# Designing an antibody Fv against tellurite resistance protein TerB

TerB target sequence: MEDTDLVASLIPAIEQQLESPETPFVKKTYERLMKDEETDEEDVLYMMAICLADESNRMFIDKRDFDIARYKELLDALPEIPQG

Starting Fv, with VH and VL each numbered sequentially: VH: EVQLLESGGGLVQPGGSLRLSCAASGFDIKKDKMSWVRQAPGKGLEWVSSIQRVFGKPYYADSVKGRFTISRDNSKNTLYLQMNSLRAEDTAVYYCARHAGYSTSDDYNTYVWGQGTTVTVSS VL: QAVLTQPASLSASPGASASLTCTLRSGSGRRIRSIYWYQQKPGSPPQYLLRYFNDWFKQQGSGVPSRFSGSKDASANAGILLISGLQSEDEADYYCMILRPGRGVFGGGTKLTVL

Predicted starting complex, target first:
Amino acid sequence: MEDTDLVASLIPAIEQQLESPETPFVKKTYERLMKDEETDEEDVLYMMAICLADESNRMFIDKRDFDIARYKELLDALPEIPQG
Amino acid sequence: EVQLLESGGGLVQPGGSLRLSCAASGFDIKKDKMSWVRQAPGKGLEWVSSIQRVFGKPYYADSVKGRFTISRDNSKNTLYLQMNSLRAEDTAVYYCARHAGYSTSDDYNTYVWGQGTTVTVSS
Amino acid sequence: QAVLTQPASLSASPGASASLTCTLRSGSGRRIRSIYWYQQKPGSPPQYLLRYFNDWFKQQGSGVPSRFSGSKDASANAGILLISGLQSEDEADYYCMILRPGRGVFGGGTKLTVL
């Protein structure tokens, strides 16, 4: 039995965002990262899920609404991982 | 149990065609990256084709581009490789492979290859 | 233009460790990111062992013993598969692989002999 991976559990949300007209910047990030010939699709999805997890956690810690602009900044910085 | 079962291999003359099938069970084929990988007798592994999991975009090795077509039938949970204009150098065991991923399903760590199906291209 | 190079063969004694290298040469000079390892015994399909990106992004294949581990040598642009406590059943061919958007690249394989 494997341990639950909380970041991996957000990958379905990334997939939903990739297909949503409400979050076109998510698809743009995916497409940019997929052009990097040394980055696998699963690594791309996982890195994007880290960004979603980071902003979701900050929303909870800072007791504020989800910050789409910060989420986009985290995604734009990939493959640089958020330091949390 | 995650399983992949290839079929459709056989003996064919150069210029001929074959369609390989890979029946998947224990997971939803549309949710994972699937690949065809081949191994010529006594040789190493060679990637042939993949279908990406998110948008289903197909990709091909240069050696097979234009001759082979990867596809999937989600209702049958089956991956296909249509091989046309076959050449002697296409002779190999062909494996269907489920790509390792970060899926949250109970079986995400069971990334498997099938048993293989043999294609022999000879006159 | 990416090429993965593995030594053709390696021998080690039972109980010892084997360090299998997989070196990426890319025309762009790009570094290895995720590297995948497979084991293949004669007459059988390959078996997934593990994936390694770094210590935070890695995955062990289901049922693969912890004595199999991955790492990288950044200075050599190489992935490393370490097999500790070698057993006779570890005698096999070992392949590394990287995936690129739109293609996979396999190394040539290393035949590990356990004597």

Every structure and outcome here is a computed prediction rather than a measurement.

## The VH loops and the target's helices

Problem 1. The first round changes VH Arg53 to Lys, VH Phe55 to Tyr and VL Phe53 to His. The arginine forms salt bridges with target Glu15 and Glu42, VH Phe55 rests on target Tyr30, and VL Phe53 grazes target Asp43. What follows?

Solution. Predicted binding is about the same, so the starting design remains the reference, the best so far. VH Lys53 keeps the salt bridges, suggesting that either positive side chain serves. VH Tyr55 adds contact with target Lys27 and a hydrogen bond to the Leu18 backbone, while VL Arg100 loses its bridge to target Glu37.

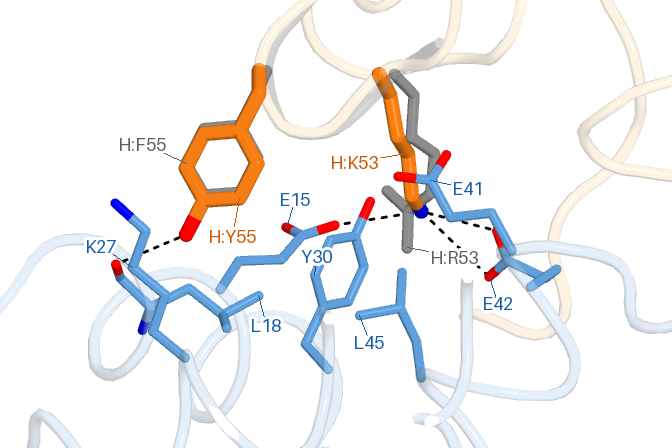
VH Arg53 to Lys and Phe55 to Tyr near target Glu15, Tyr30 and Glu42, with old side chains gray, new ones orange and target residues blue. These views use one predicted model apiece and draw its polar contacts as dashes; the text goes by what most predictions agree on, which may be fewer bonds.

Problem 2. VH Lys33 brushes target Asp40 and Glu41, VH Phe55 meets target Tyr30, and VH Tyr102 lies against target Glu42 and Tyr46 while hydrogen-bonding to Asp43. What comes of VH Lys33 to Arg, Phe55 to Val and Tyr102 to Phe?

Solution. The variant is predicted to bind worse and cannot be placed reliably. Losing the tyrosine hydroxyl or the ring at VH 55 could be responsible, but neither is tested alone.

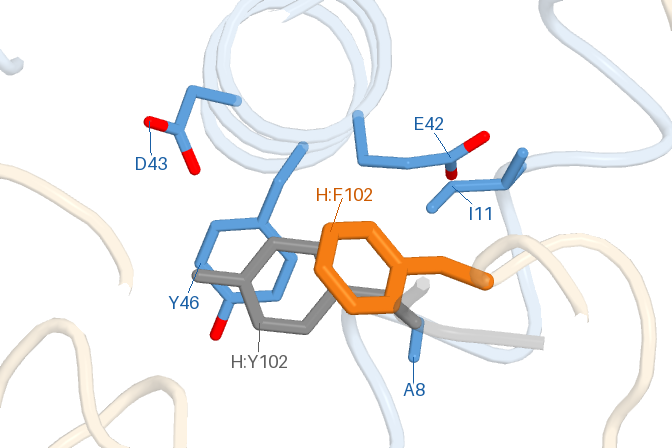
VH Tyr102 to Phe beside target Glu42, Asp43 and Tyr46.

## The VL loops and CDR-H2

Problem 3. VL Arg31 makes only glancing contact with target Glu38. What does VL Arg31 to Ser do?

Solution. Predicted binding is stronger, making this the reference. The serine has no lasting contact, but the pose shifts: VH Tyr102 and Ser103 reach target Ile11 and Pro12, while VL Arg33 and Tyr36 lose their bonds to target Asp36 and Asp40. Removing a long, little-used side chain may let the Fv settle differently.

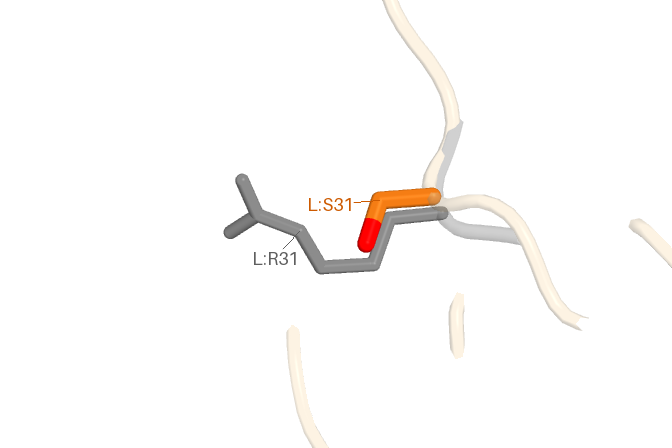
VL Arg31 to Ser, with the old binder laid onto the new pose.

Problem 4. VH Gln52 sits against target Glu41. How does VH Gln52 to Leu fare?

Solution. It is inferior by the score and is dropped. With no dependable pose, contacts cannot explain why.

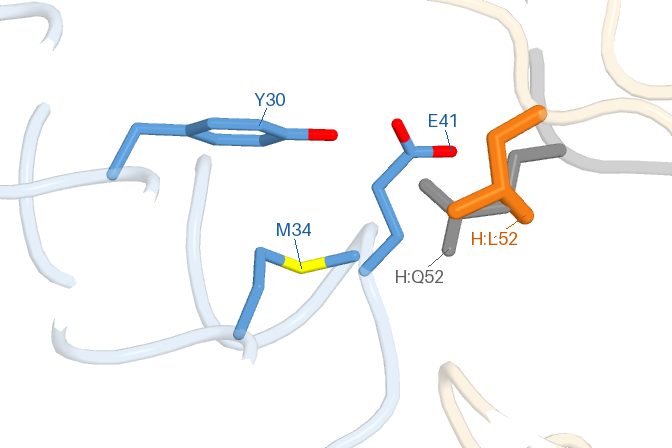
VH Gln52 to Leu near target Tyr30, Met34 and Glu41.

Problem 5. VL Arg30 forms a salt bridge with target Asp36 and touches Glu38, while VL Phe57 contacts target Thr4 and Tyr46. What is the effect of VL Arg30 to Thr with Phe57 to Met?

Solution. This design is predicted to bind better, and both substitutions are kept. VL Thr30 has no steady partner, but VL Met57 lies along target Asp43, Tyr46 and Met47, and VL Tyr36 regains its hydrogen bond to target Asp40. Flexible methionine may fit this helix better than a rigid ring, though either substitution could account for the gain.

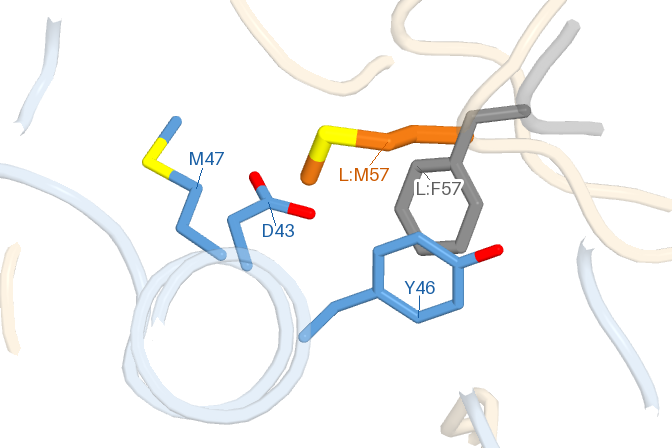
VL Phe57 to Met by target Asp43, Tyr46 and Met47, with the old binder laid onto the new pose.

Problem 6. VH Gln52 still contacts target Glu41. What does VH Gln52 to Leu do in this reference?

Solution. Now it is superior by the score and is carried forward. The leucine also rests on target Glu41, so the contacts do not explain the reversal. Its value apparently depends on the VL substitutions of round 5.

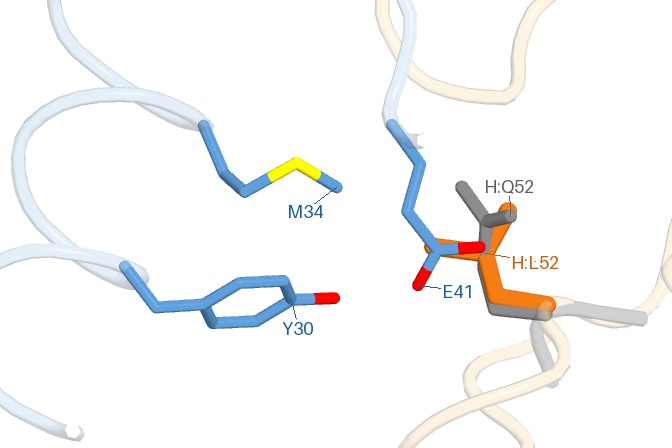
VH Gln52 to Leu with target Tyr30, Met34 and Glu41.

Problem 7. VH Tyr59 lightly touches target Met34. What happens with VH Tyr59 to Gly?

Solution. Predicted binding is weaker, and the tyrosine stays. Glycine makes no persistent contact, and its backbone freedom may loosen CDR-H2.

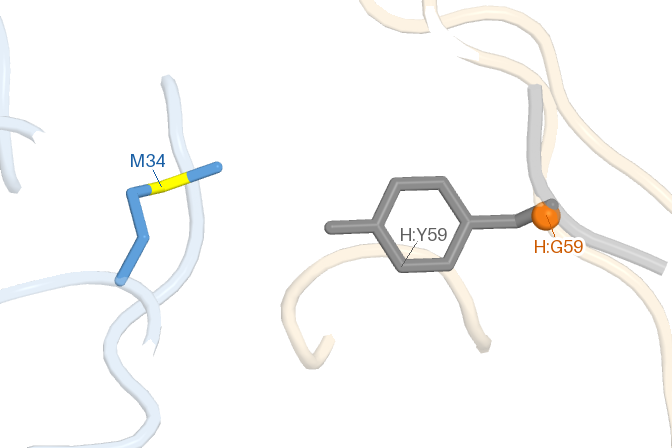
VH Tyr59 to Gly beside target Met34.

## The site between target Glu15 and Glu42

Problem 8. VH Arg53 pairs with target Glu15 and Glu42, and its backbone hydrogen-bonds to target Glu41. How does VH Arg53 to Asn compare?

Solution. The variant is predicted to bind far worse, and no trustworthy pose emerges. Short, neutral asparagine presumably cannot replace a positive charge between these carboxylates.

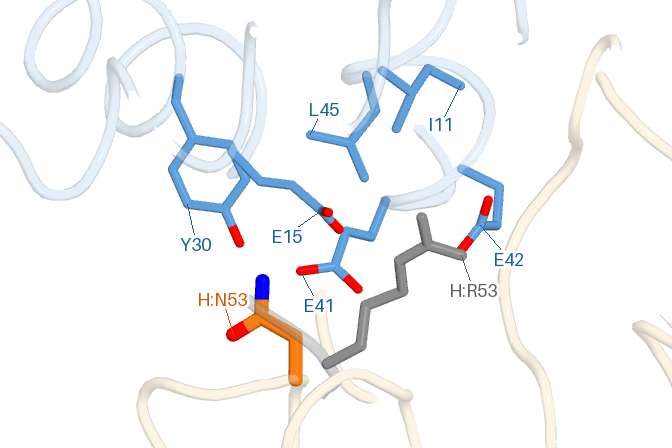
VH Arg53 to Asn, laid onto the earlier pose near target Glu15, Glu41 and Glu42.

Problem 9. From the same salt-bridged arginine, what does VH Arg53 to Met give?

Solution. Predicted binding is far weaker. The Fv adopts a different pose, with the methionine against target Tyr46. Length without charge seems insufficient.

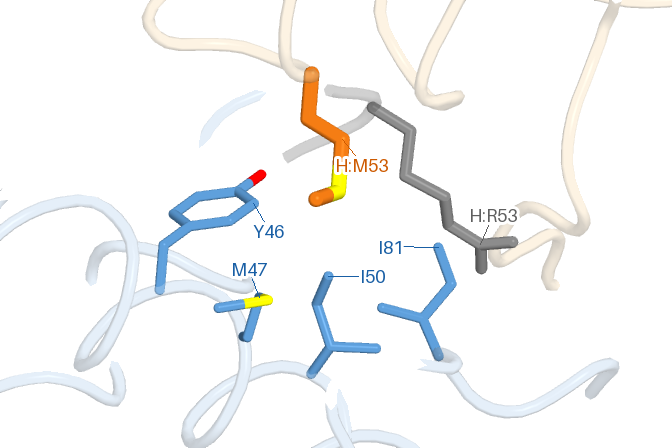
VH Arg53 to Met near target Tyr46, Met47 and Ile50, with the old binder laid onto the new pose.

Problem 10. What about VH Arg53 to Ser, which offers the same target glutamates a small hydroxyl side chain?

Solution. It is far inferior by the score, with no reliable placement, so arginine remains. The neutral replacements together point to a need for positive charge.

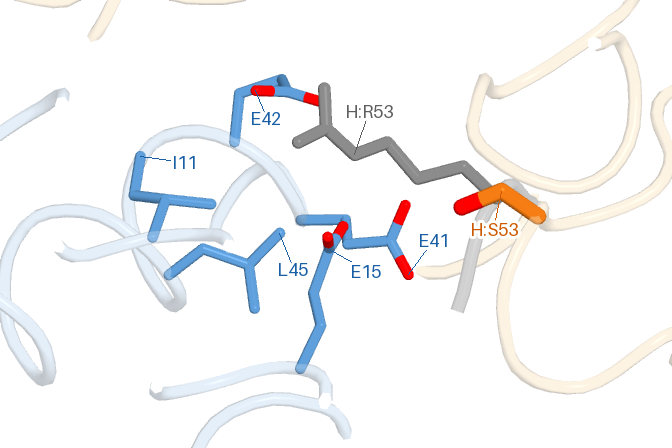
VH Arg53 to Ser, laid onto the earlier pose near target Glu15, Glu41 and Glu42.

## The hydrophobic patch, the acidic loop and their surroundings

Problem 11. VH Val54 nestles against target Leu18, Tyr30 and Leu45. VL Arg100 forms a salt bridge with target Glu38, and VL Pro101 touches target Met34 and Asp40. What results from VH Val54 to Ile, VL Arg100 to His and VL Pro101 to Asn?

Solution. The combination is predicted to bind better and becomes the reference. VH Ile54 covers the same patch and also engages target Glu41. VL His100 and the backbone of VL Asn101 hydrogen-bond to target Glu38. Elsewhere, VH His99 bonds to target Asp40 and VL Arg33 recovers its bridge to target Asp36. A closer polar fit to the acidic loop may explain the gain.

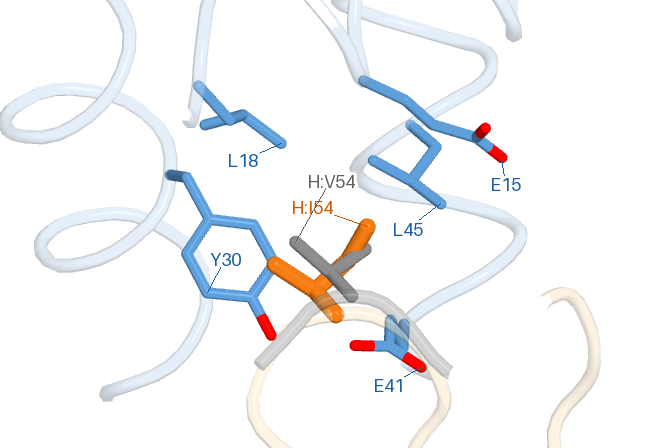
VH Val54 to Ile among target Leu18, Tyr30, Glu41 and Leu45.

Problem 12. This round changes VH Lys33 to Phe, Leu52 to Met, Tyr102 to Phe and Ser103 to Ile. On the target, the lysine pairs with Asp40, the leucine touches Glu41, the tyrosine bonds to Asp43 beside Glu42 and Tyr46, and the serine skims Ala8. What is the outcome?

Solution. Predicted binding is far weaker, no convincing pose is found, and the reference stands. Removing a charge and a hydroxyl that serve target aspartates is a plausible cause, though the individual effects cannot be separated.

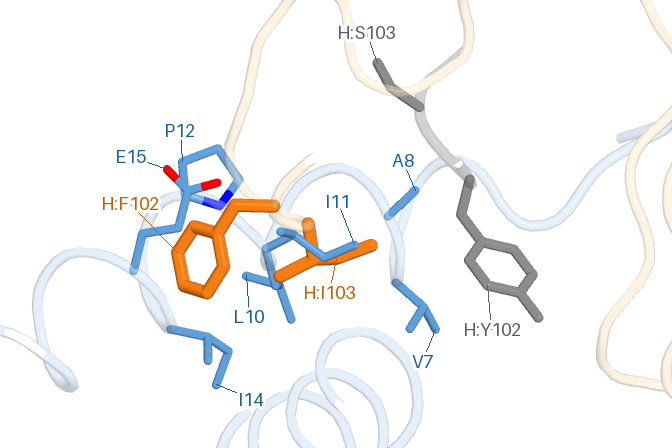
VH Tyr102 to Phe and Ser103 to Ile, laid onto the earlier pose near target Ala8, Ile11 and Pro12.

Problem 13. VH Ile54 contacts target Leu18, Tyr30, Glu41 and Leu45. What does VH Ile54 to Val do alone?

Solution. The designs are about level by the score, and isoleucine stays. Valine makes the same contacts, which suggests that the gain in round 11 owes more to the VL pair.

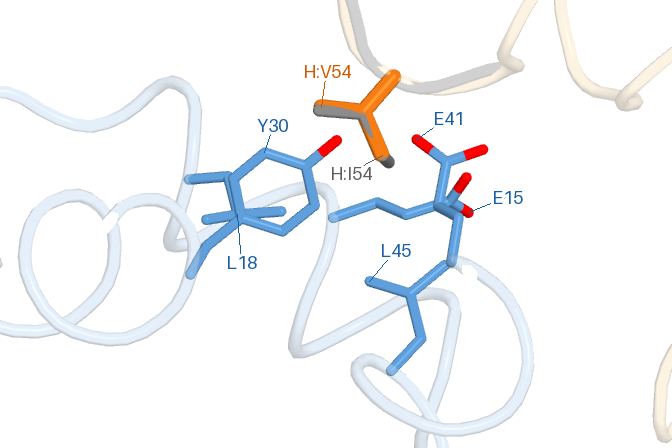
VH Ile54 to Val among target Leu18, Tyr30, Glu41 and Leu45.

Problem 14. VL Tyr36 hydrogen-bonds to target Asp40, and VL Arg51 bridges target Asp40 and Asp43. VL Phe53 touches target Asp43, as does VL Met57, which extends to target Tyr46, Met47 and Ile50. How do VL Tyr36 to Lys, Arg51 to Asn, Phe53 to Asn and Met57 to Trp fare together?

Solution. The set is inferior by the score and is discarded. VL Lys36 pairs with target Asp40 and VL Trp57 hydrogen-bonds to target Asp43, but the asparagines scarcely reach that residue, and VH His99 loses its bond to target Asp40. The new bonds probably fail to repay the disrupted network around these aspartates.

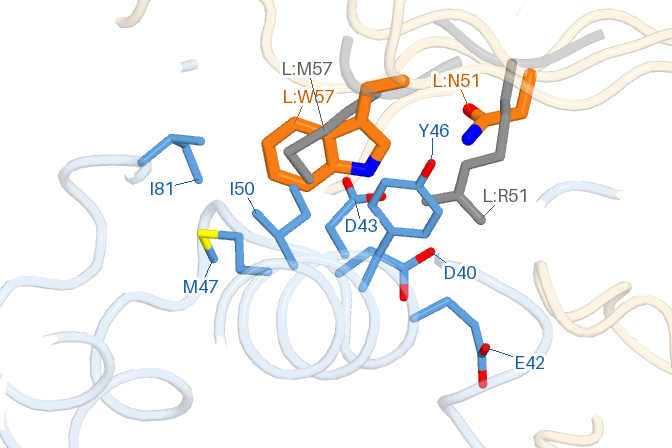
VL Met57 to Trp and Arg51 to Asn near target Asp40, Asp43, Tyr46 and Met47.

Problem 15. VH Arg53 bridges target Glu15 and Glu42, VH Thr110 has no stable target contact, VL Trp56 grazes target Tyr46, and VL Leu99 leans on target Asp40. What follows from VH Arg53 to Lys, VH Thr110 to Ser, VL Trp56 to Phe and VL Leu99 to Val?

Solution. Predicted binding is stronger, and all four enter the reference. The new residues keep much the same partners, though the lysine retains the salt bridges with less packing. VH Lys57 gains a salt bridge and VH Tyr59 a hydrogen bond to target Glu37, while VH Ile54 reaches target Glu15. Smaller side chains may allow closer seating, but no single substitution can be credited.

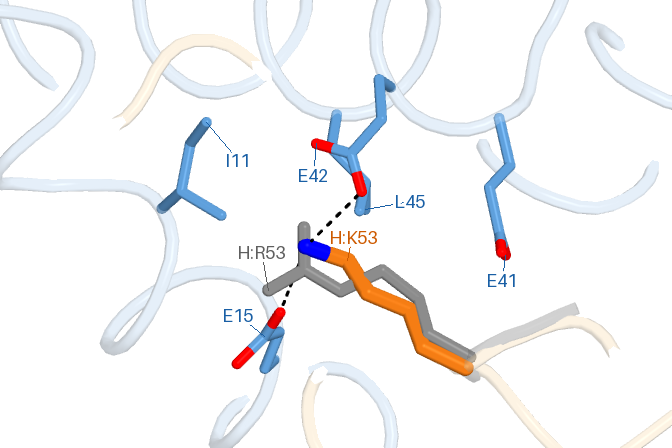
VH Arg53 to Lys near target Glu15, Glu41 and Glu42.

Problem 16. VH Ile54 covers the target's hydrophobic patch and Glu15, and VL Val99 touches target Asp40. What do VH Ile54 to Val and VL Val99 to Tyr produce?

Solution. The variant is predicted to bind far worse and is set aside. VH Val54 holds the patch without target Glu15, and VL Tyr99 still meets target Asp40, but VH Lys57 and Tyr59 let go of target Glu37. Since valine is tolerated in round 13, the bulky tyrosine is the likelier cause, although the background differs.

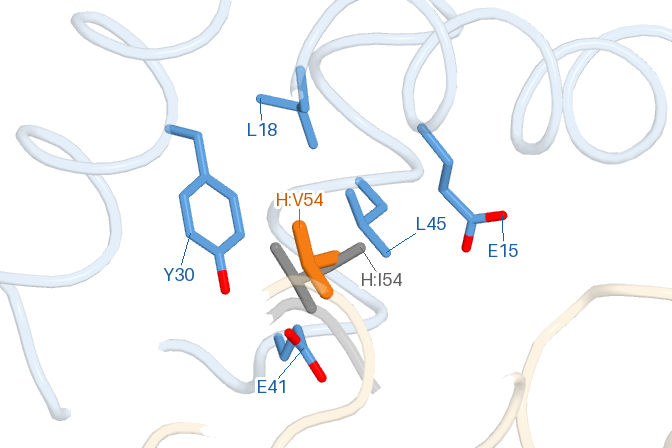
VH Ile54 to Val beside target Glu15, Leu18, Tyr30 and Leu45.

## The whole interface

The best design, from round 15, is predicted to bind far better than the start and has a confidently modelled interface: VH: EVQLLESGGGLVQPGGSLRLSCAASGFDIKKDKMSWVRQAPGKGLEWVSSILKIFGKPYYADSVKGRFTISRDNSKNTLYLQMNSLRAEDTAVYYCARHAGYSTSDDYNSYVWGQGTTVTVSS VL: QAVLTQPASLSASPGASASLTCTLRSGSGTSIRSIYWYQQKPGSPPQYLLRYFNDFMKQQGSGVPSRFSGSKDASANAGILLISGLQSEDEADYYCMIVHNGRGVFGGGTKLTVL

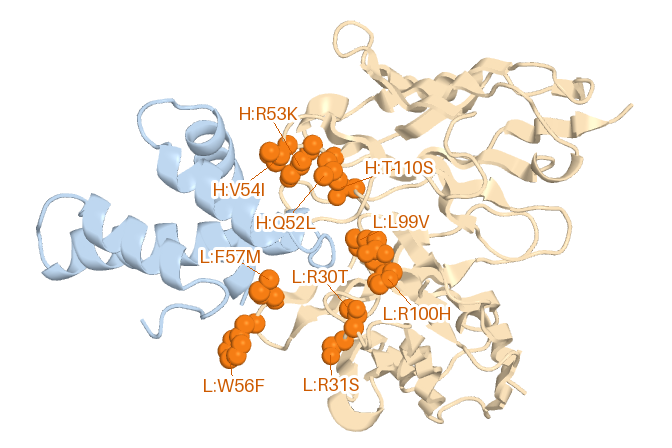
The final complex, with the target pale blue, the binder pale orange and side chains that differ from the start as orange spheres.

The predictions favor well-placed positive charges against this acidic target. The clearest case is Lys or Arg at VH 53, between target Glu15 and Glu42. In the final model, VH Lys33 and VL Arg51 also pair with target Asp40, VL Arg51 with target Asp43, VH Lys57 with target Glu37, and VL Arg33 with target Asp36. Charge is not needed everywhere, since the arginines at VL 30 and 31 are dispensable.

Around these charges, the models favor hydrogen-bonding groups: VH His99 and VL Tyr36 for target Asp40, VH Tyr102 and VL Ser34 for target Asp43, and VH Tyr59 with VL His100 and Asn101 for target Glu37 and Glu38. Nonpolar packing comes from Ile or Val at VH 54 on target Leu18, Tyr30 and Leu45, from VH Phe55 beside it, and from VL Met57 on target Tyr46 and Met47. VH Leu52 helps only in a suitable background.

The predictions disfavor neutral residues at VH 53 and glycine at VH 59. Less certainly, they also argue against a large ring at VL 99 and against combinations that strip polar partners from target Asp40 and Asp43.